Interviewer: What surface does this minibinder cover? The target is a polymerase nucleotidyl transferase domain-containing protein from Hyphomicrobiales.

Target sequence: MAEGRKYDYPPLLAPGAHYLSLPEVKSLVVDRFSAGYQSARLKLYQQLEEFIQLLLTNNILGDLAIDGSFLTEKPNPNDVDVLLTYDFDISTSLSQIQNDLIDQINTSYLFENVDSLAIVRYPRDHPLFGSAIDVATMSNHYGIENSEAWTKGYVVFRLWETKIGCRIRS

Starting binder: NPMLDFLQEIIDILEELMKEFGKNGPEHIDLLKQIKETYEKIKDIIENGDEDDEDDKKELHRLKKRIYHLTFKLVDLIFRPN

Predicted starting complex, target first:
Amino acid sequence: MAEGRKYDYPPLLAPGAHYLSLPEVKSLVVDRFSAGYQSARLKLYQQLEEFIQLLLTNNILGDLAIDGSFLTEKPNPNDVDVLLTYDFDISTSLSQIQNDLIDQINTSYLFENVDSLAIVRYPRDHPLFGSAIDVATMSNHYGIENSEAWTKGYVVFRLWETKIGCRIRS
Amino acid sequence: NPMLDFLQEIIDILEELMKEFGKNGPEHIDLLKQIKETYEKIKDIIENGDEDDEDDKKELHRLKKRIYHLTFKLVDLIFRPN
Repeated sequence: MAEGRKYDYPPLLAPGAHYLSLPEVKSLVVDRFSAGYQSARLKLYQQLEEFIQLLLTNNILGDLAIDGSFLTEKPNPNDVDVLLTYDFDISTSLSQIQNDLIDQINTSYLFENVDSLAIVRYPRDHPLFGSAIDVATMSNHYGIENSEAWTKGYVVFRLWETKIGCRIRS
Repeated sequence: NPMLDFLQEIIDILEELMKEFGKNGPEHIDLLKQIKETYEKIKDIIENGDEDDEDDKKELHRLKKRIYHLTFKLVDLIFRPN
């Protein structure tokens, strides 16, 4: 029942992917809430910014999807759910430092309130394209309840795009 | 259970890849063993745990991340040129 039930709180975004900047995300998930809830939500947002800065400073390129109750009207979400998707060609050229970071993303909480997973997207000519191990199938099973997860809006950062507005690297 | 069916499919794919590419060295076998052990822990929680218990939910989530991580490590090892 819990796996298939509706979210208790209305989503903040219309269905589909939303390519927002970090300031636009802050406006959406922090600034619109009452003053009593902004402090906790700001903590989550700041950890998201630092997580993104960690990826950018280590040249981890890919699509970062943001999902979960953080993108709903829930007053006190526990964490921000992130899914990093990177291309197979990138995965074969990562340095040892970059591979260690990917391992940490998958095995630990680098930031207390950022729940992260990194997965590989395979090209059409790869044996794993479209399989259970490929991005489309794995993302369906990560951190998202089955029922209304795919009708809910979510945020995507394309980490190779400069307009995402990361302000935390100072 | 759809989660267990999905994870079993992943294990089946990995075994097929190891066979197809002739990749059955000690590291491959060890990674596959860890994946199967993680699957059994997930199965135990799903079959014997309390779906409303927060500790069980957290552990299940951690184990899912672990099995995905191990899967990508084994895939990388299978497709390594040597």

Designer: The binder's first and third helices lie across a largely hydrophobic patch of strands, helices and loops with a polar, acidic rim. All structures and binding outcomes here are computed predictions, not measurements.

Interviewer: On the binder's third helix, H69 touches target D103, N106 and T107, and K73 forms a salt bridge with target D103. Should H69->R with K73->R be avoided?

Designer: Yes, predicted binding drops, so the start remains the running best. R69 keeps target N106 and T107, but R73 only grazes T107. Neither holds target D103, which may explain the loss.

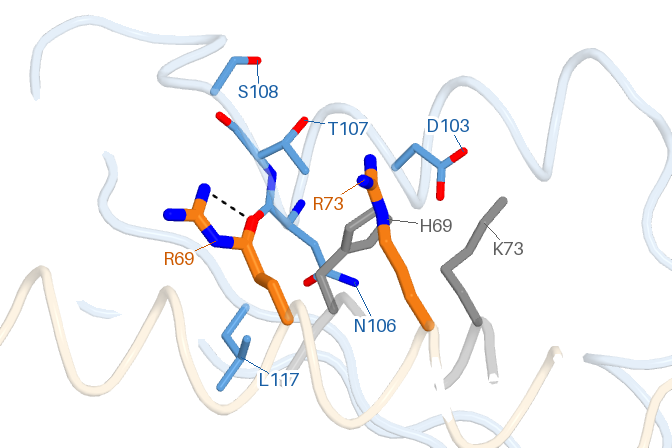
H69->R and K73->R near target D103, N106 and T107, with old side chains gray, new ones orange and target residues blue. In every panel, a dashed line is a polar contact in that particular model; only those that persist from model to model count as bonds in the text.

Interviewer: Which direction does affinity move with H69->R alone, at that same polar rim?

Designer: Downward, in the prediction. R69 touches target I102 and N106 and even forms a salt bridge with D103. Arginine may be too long for this spot despite its suitable charge.

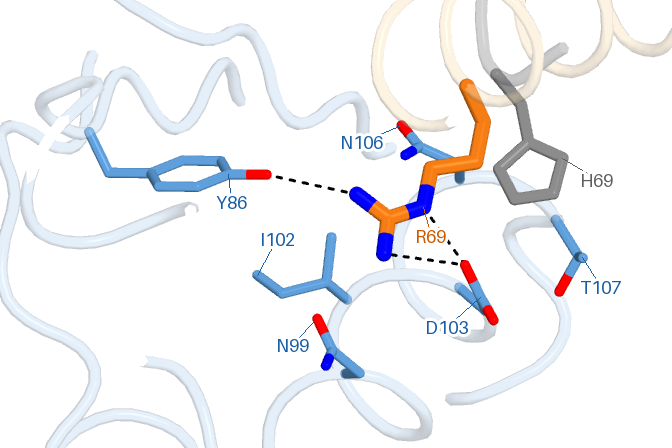
H69->R near target I102, D103 and N106.

Interviewer: I only have budget for variants that improve binding. Does E51->D, in a binder loop with no steady target contact, qualify?

Designer: It doesn't; predicted binding is flat. The shorter acid makes no lasting contact either, and the change is not kept.

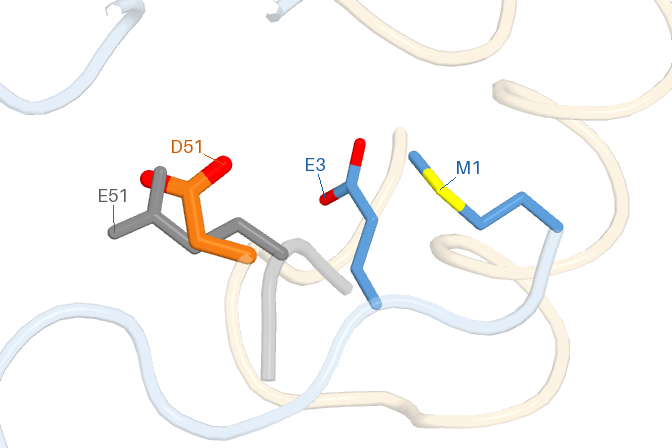
E51->D, shown with target M1 and E3.

Interviewer: Binder V75, on the third helix, rests against target Y122, L128 and I133. Should I expect V75->F to leave binding intact, or change it?

Designer: Expect a large change for the worse. F75 loses target Y122, the binder shifts, and its L14 and T71 leave target I133. The ring probably needs more room than this site offers.

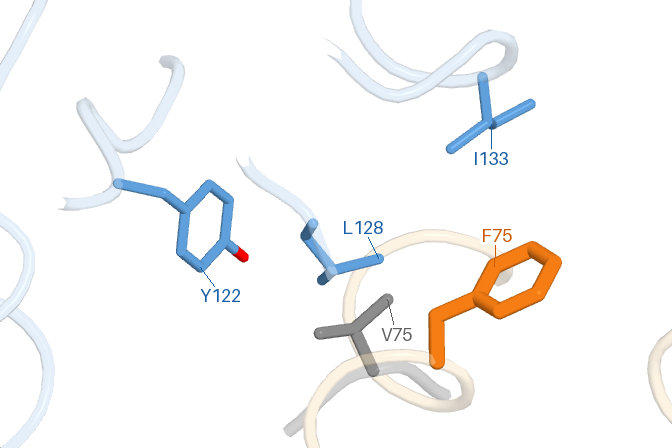
V75->F near target Y122, L128 and I133.

Interviewer: On the same helix, K65 forms a salt bridge with target D115, hydrogen-bonds to the backbone of S116, and touches N106 and Y142. Does K65->E weaken or strengthen the grip?

Designer: It greatly weakens the predicted grip, and the binder can no longer be placed reliably. Glutamate cannot donate that hydrogen bond and would likely repel target D115.

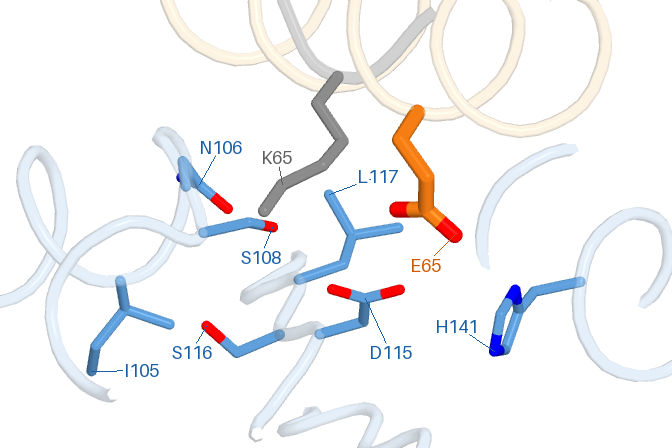
K65->E near target N106, D115 and S116.

Interviewer: Should K65->L, replacing that same lysine, be avoided?

Designer: Yes, predicted binding drops steeply, again with no dependable binding arrangement. Leucine is uncharged, so repulsion cannot explain both results. Losing lysine's polar bonds is the likelier shared cause.

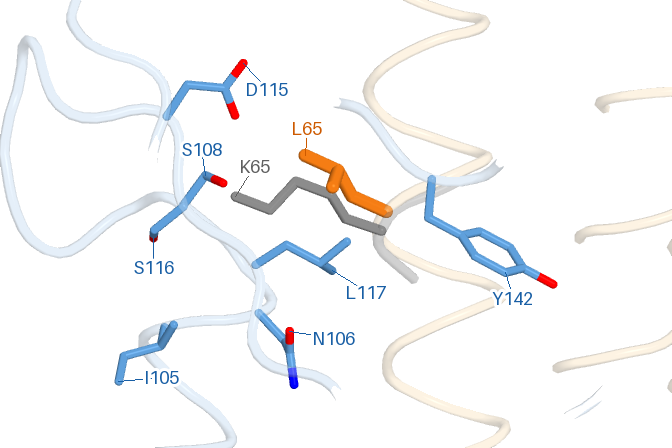
K65->L near target D115, S116 and Y142.

Interviewer: Binder D76, further along that helix, has no steady partner on the target. Which direction does affinity move with D76->L?

Designer: Upward, as modelled, making this the running best. L76 now rests against target S91. Leucine probably extends the packed surface where an acid would prefer to stay in water.

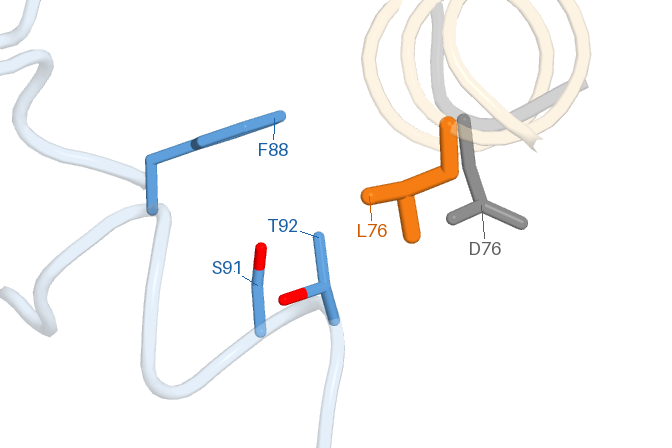
D76->L near target F88, S91 and T92.

Interviewer: On the binder's first helix, F6 touches target A132, T137, M138 and H141. Does F6->Q qualify for my improvements-only budget?

Designer: It doesn't; computed binding is about level, so F6 stays. Q6 touches target Y142, and the binder shifts, bringing its Y68 to target V135 and its F72 to target Y86 and S91. Those contacts may offset the lost packing.

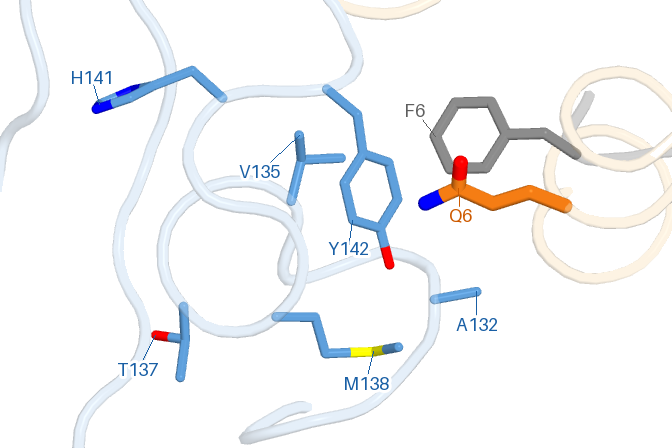
F6->Q near target A132, T137, H141 and Y142.

Interviewer: Binder Y68, on the third helix, lies against target L117, M138 and Y142. Should I expect Y68->A to leave binding intact, or change it?

Designer: Expect a change for the better; A68 joins L76 in the running best. Alanine still touches target L117 and Y142, while binder F6 and K64 now reach Y142, K64 with a backbone hydrogen bond. Removing the ring may let these neighbors settle against the target.

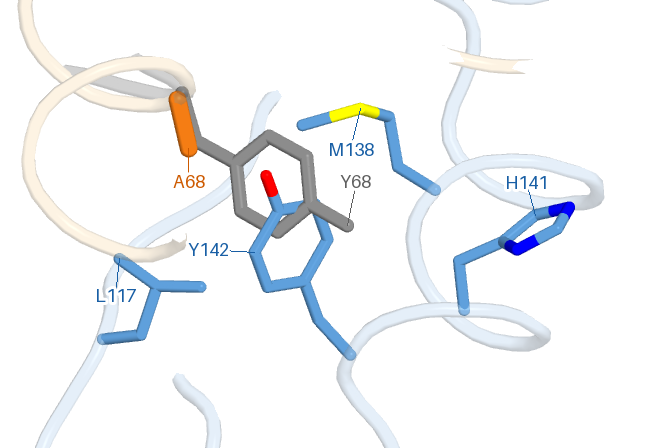
Y68->A near target L117, M138 and Y142.

Interviewer: Binder E9, on the first helix, touches target A132, and F72, on the third, touches target S91 and V120. Does E9->D with F72->N weaken or strengthen the grip?

Designer: It weakens the modelled grip severely, leaving the binder's position uncertain. Putting a polar amide against a hydrophobic surface is a plausible cause, but this variant cannot separate the two changes.

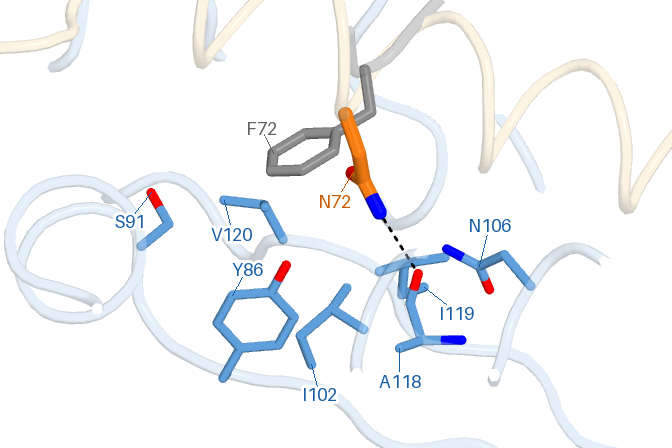
F72->N near target S91, I119 and V120.

Interviewer: Binder K64 leans on target Y142 and shares that backbone hydrogen bond with it. Should K64->W be avoided?

Designer: Yes, predicted binding drops. W64 spreads over target L117, M138, H141 and Y142, but the hydrogen bond disappears, and binder F6 and A68 lose Y142. The bulky ring seems to displace more useful contacts than it adds.

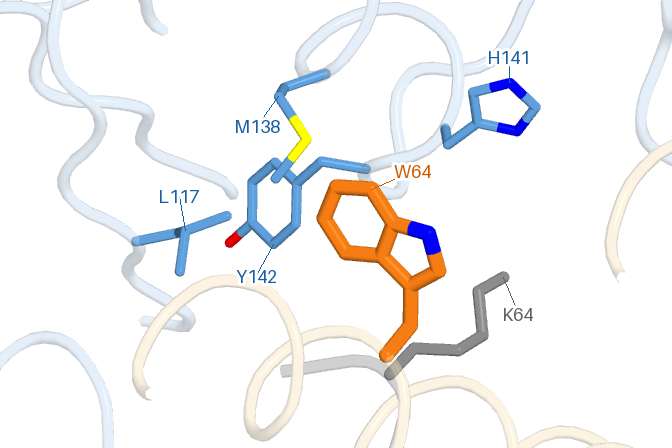
K64->W near target L117, M138, H141 and Y142.

Interviewer: Binder L60, on the third helix, makes no steady target contact. H69 touches target D103, N106 and T107, now hydrogen-bonding to N106. Which direction does affinity move with L60->V and H69->N?

Designer: Upward, by prediction, and both enter the running best. N69 hydrogen-bonds to both target D103 and N106, while V60 still has no regular partner. A compact amide probably suits this rim, though a contribution from V60 cannot be excluded.

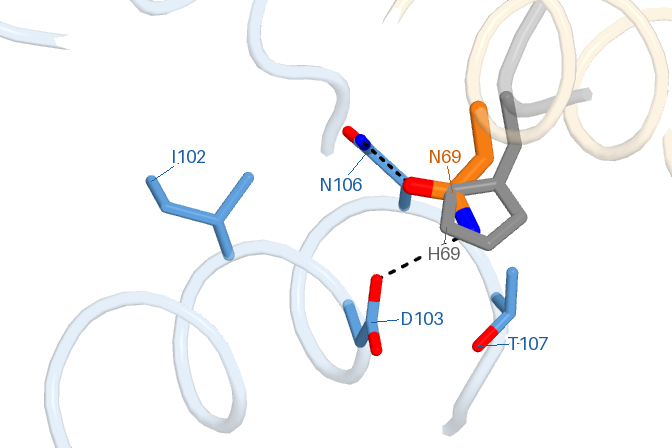
H69->N near target D103, N106 and T107.

Interviewer: On that helix, R66 has no steady target contact, while F72 now lies on target I119, V120 and M138. Does R66->I with F72->I earn a place in my budget?

Designer: It doesn't; predicted binding falls sharply. I72 touches target Y86 instead, the binder shifts, and its F6 and E9 leave target A132. The contacts don't reveal which change drives this.

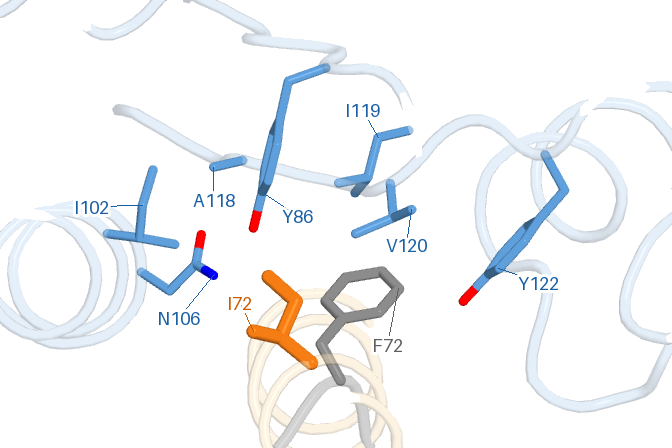
F72->I near target Y86, I119 and V120.

Interviewer: Binder R62, also on that helix, lacks a steady target contact, and K73 pairs with target D103. Should I expect R62->M with K73->N to leave binding intact, or change it?

Designer: Expect it to become much worse, with no trustworthy placement of the binder. Losing the salt bridge may contribute. However, the variant containing K73->R also loses it and suffers less, so R62->M may matter too.

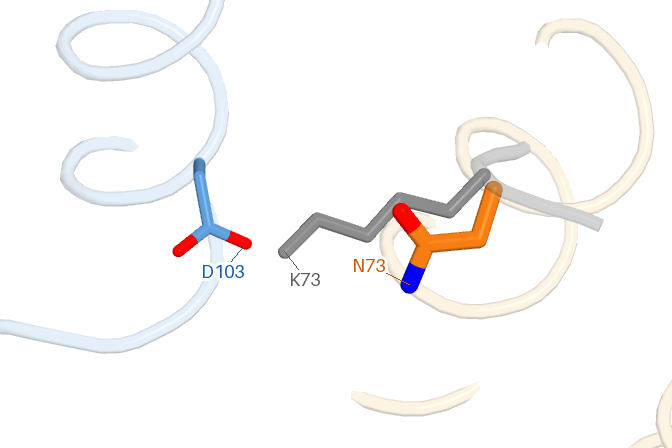
K73->N near target D103.

Interviewer: Binder N69 hydrogen-bonds to target D103 and N106, and L76 touches target S91 and T92. Does N69->S with L76->M weaken or strengthen the grip?

Designer: It weakens the predicted grip. M76 keeps leucine's partners, but S69 bonds only to target D103, and binder F72 loses target I119 and M138. Serine may be too short to span the rim, although neither change is isolated.

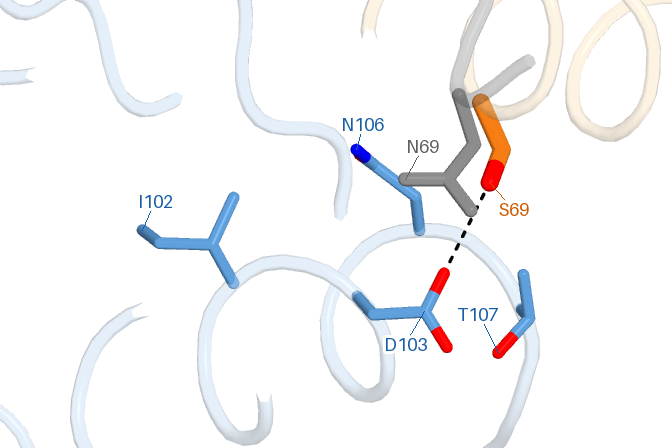
N69->S near target D103, N106 and T107.

Interviewer: Binder F72 still lies on target I119, V120 and M138 in the running best. Should F72->I alone be avoided?

Designer: Not necessarily; it's predicted to be about neutral, and F72 stays. I72 keeps only target V120, so a smaller hydrophobic group may suffice. The earlier paired loss therefore points to R66->I or the combination.

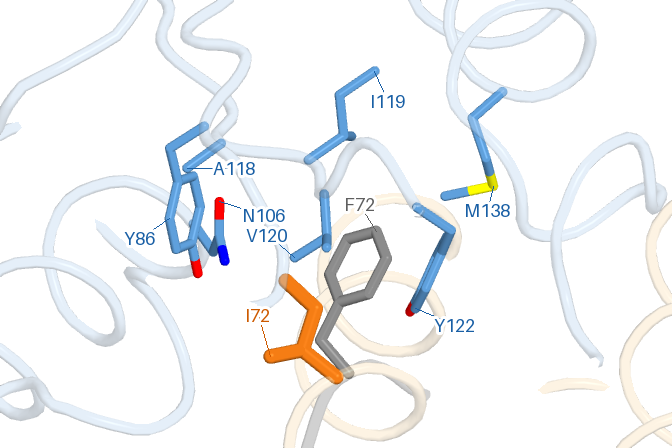
F72->I near target I119, V120 and M138.

Interviewer: Which design is best overall?

Designer: The one carrying L60->V, Y68->A, H69->N and D76->L. It is predicted to bind far better than the start, with a confidently modelled interface.

Final binder: NPMLDFLQEIIDILEELMKEFGKNGPEHIDLLKQIKETYEKIKDIIENGDEDDEDDKKEVHRLKKRIANLTFKLVLLIFRPN

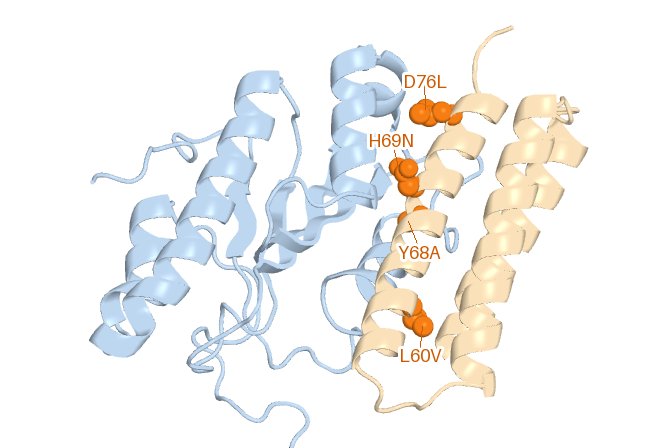
The final complex, with the target pale blue, the binder pale orange and the changed side chains as orange spheres.

Interviewer: What does this target want from a binder?

Designer: The predictions favor a hydrophobic face with carefully sized side chains. Binder F6, I10, I13, L14 and L17 cover the region around target L128, I133 and M138, though position 6 tolerates glutamine. On the binder's third helix, they favor a small alanine at 68, phenylalanine or isoleucine at 72, compact valine at 75 and leucine over aspartate at 76.

Around that face, they favor well-placed polar groups: binder K65 for target D115 and S116, binder K64 for target H141 and Y142, and probably binder N69 and K73 for the rim at target D103.

They disfavor large rings at binder positions 64, 68 and 75, arginine at 69, and glutamate or leucine at 65. Binder R62 and R66 also deserve caution: neither steadily touches the target, yet the paired variants replacing them are predicted to bind far worse.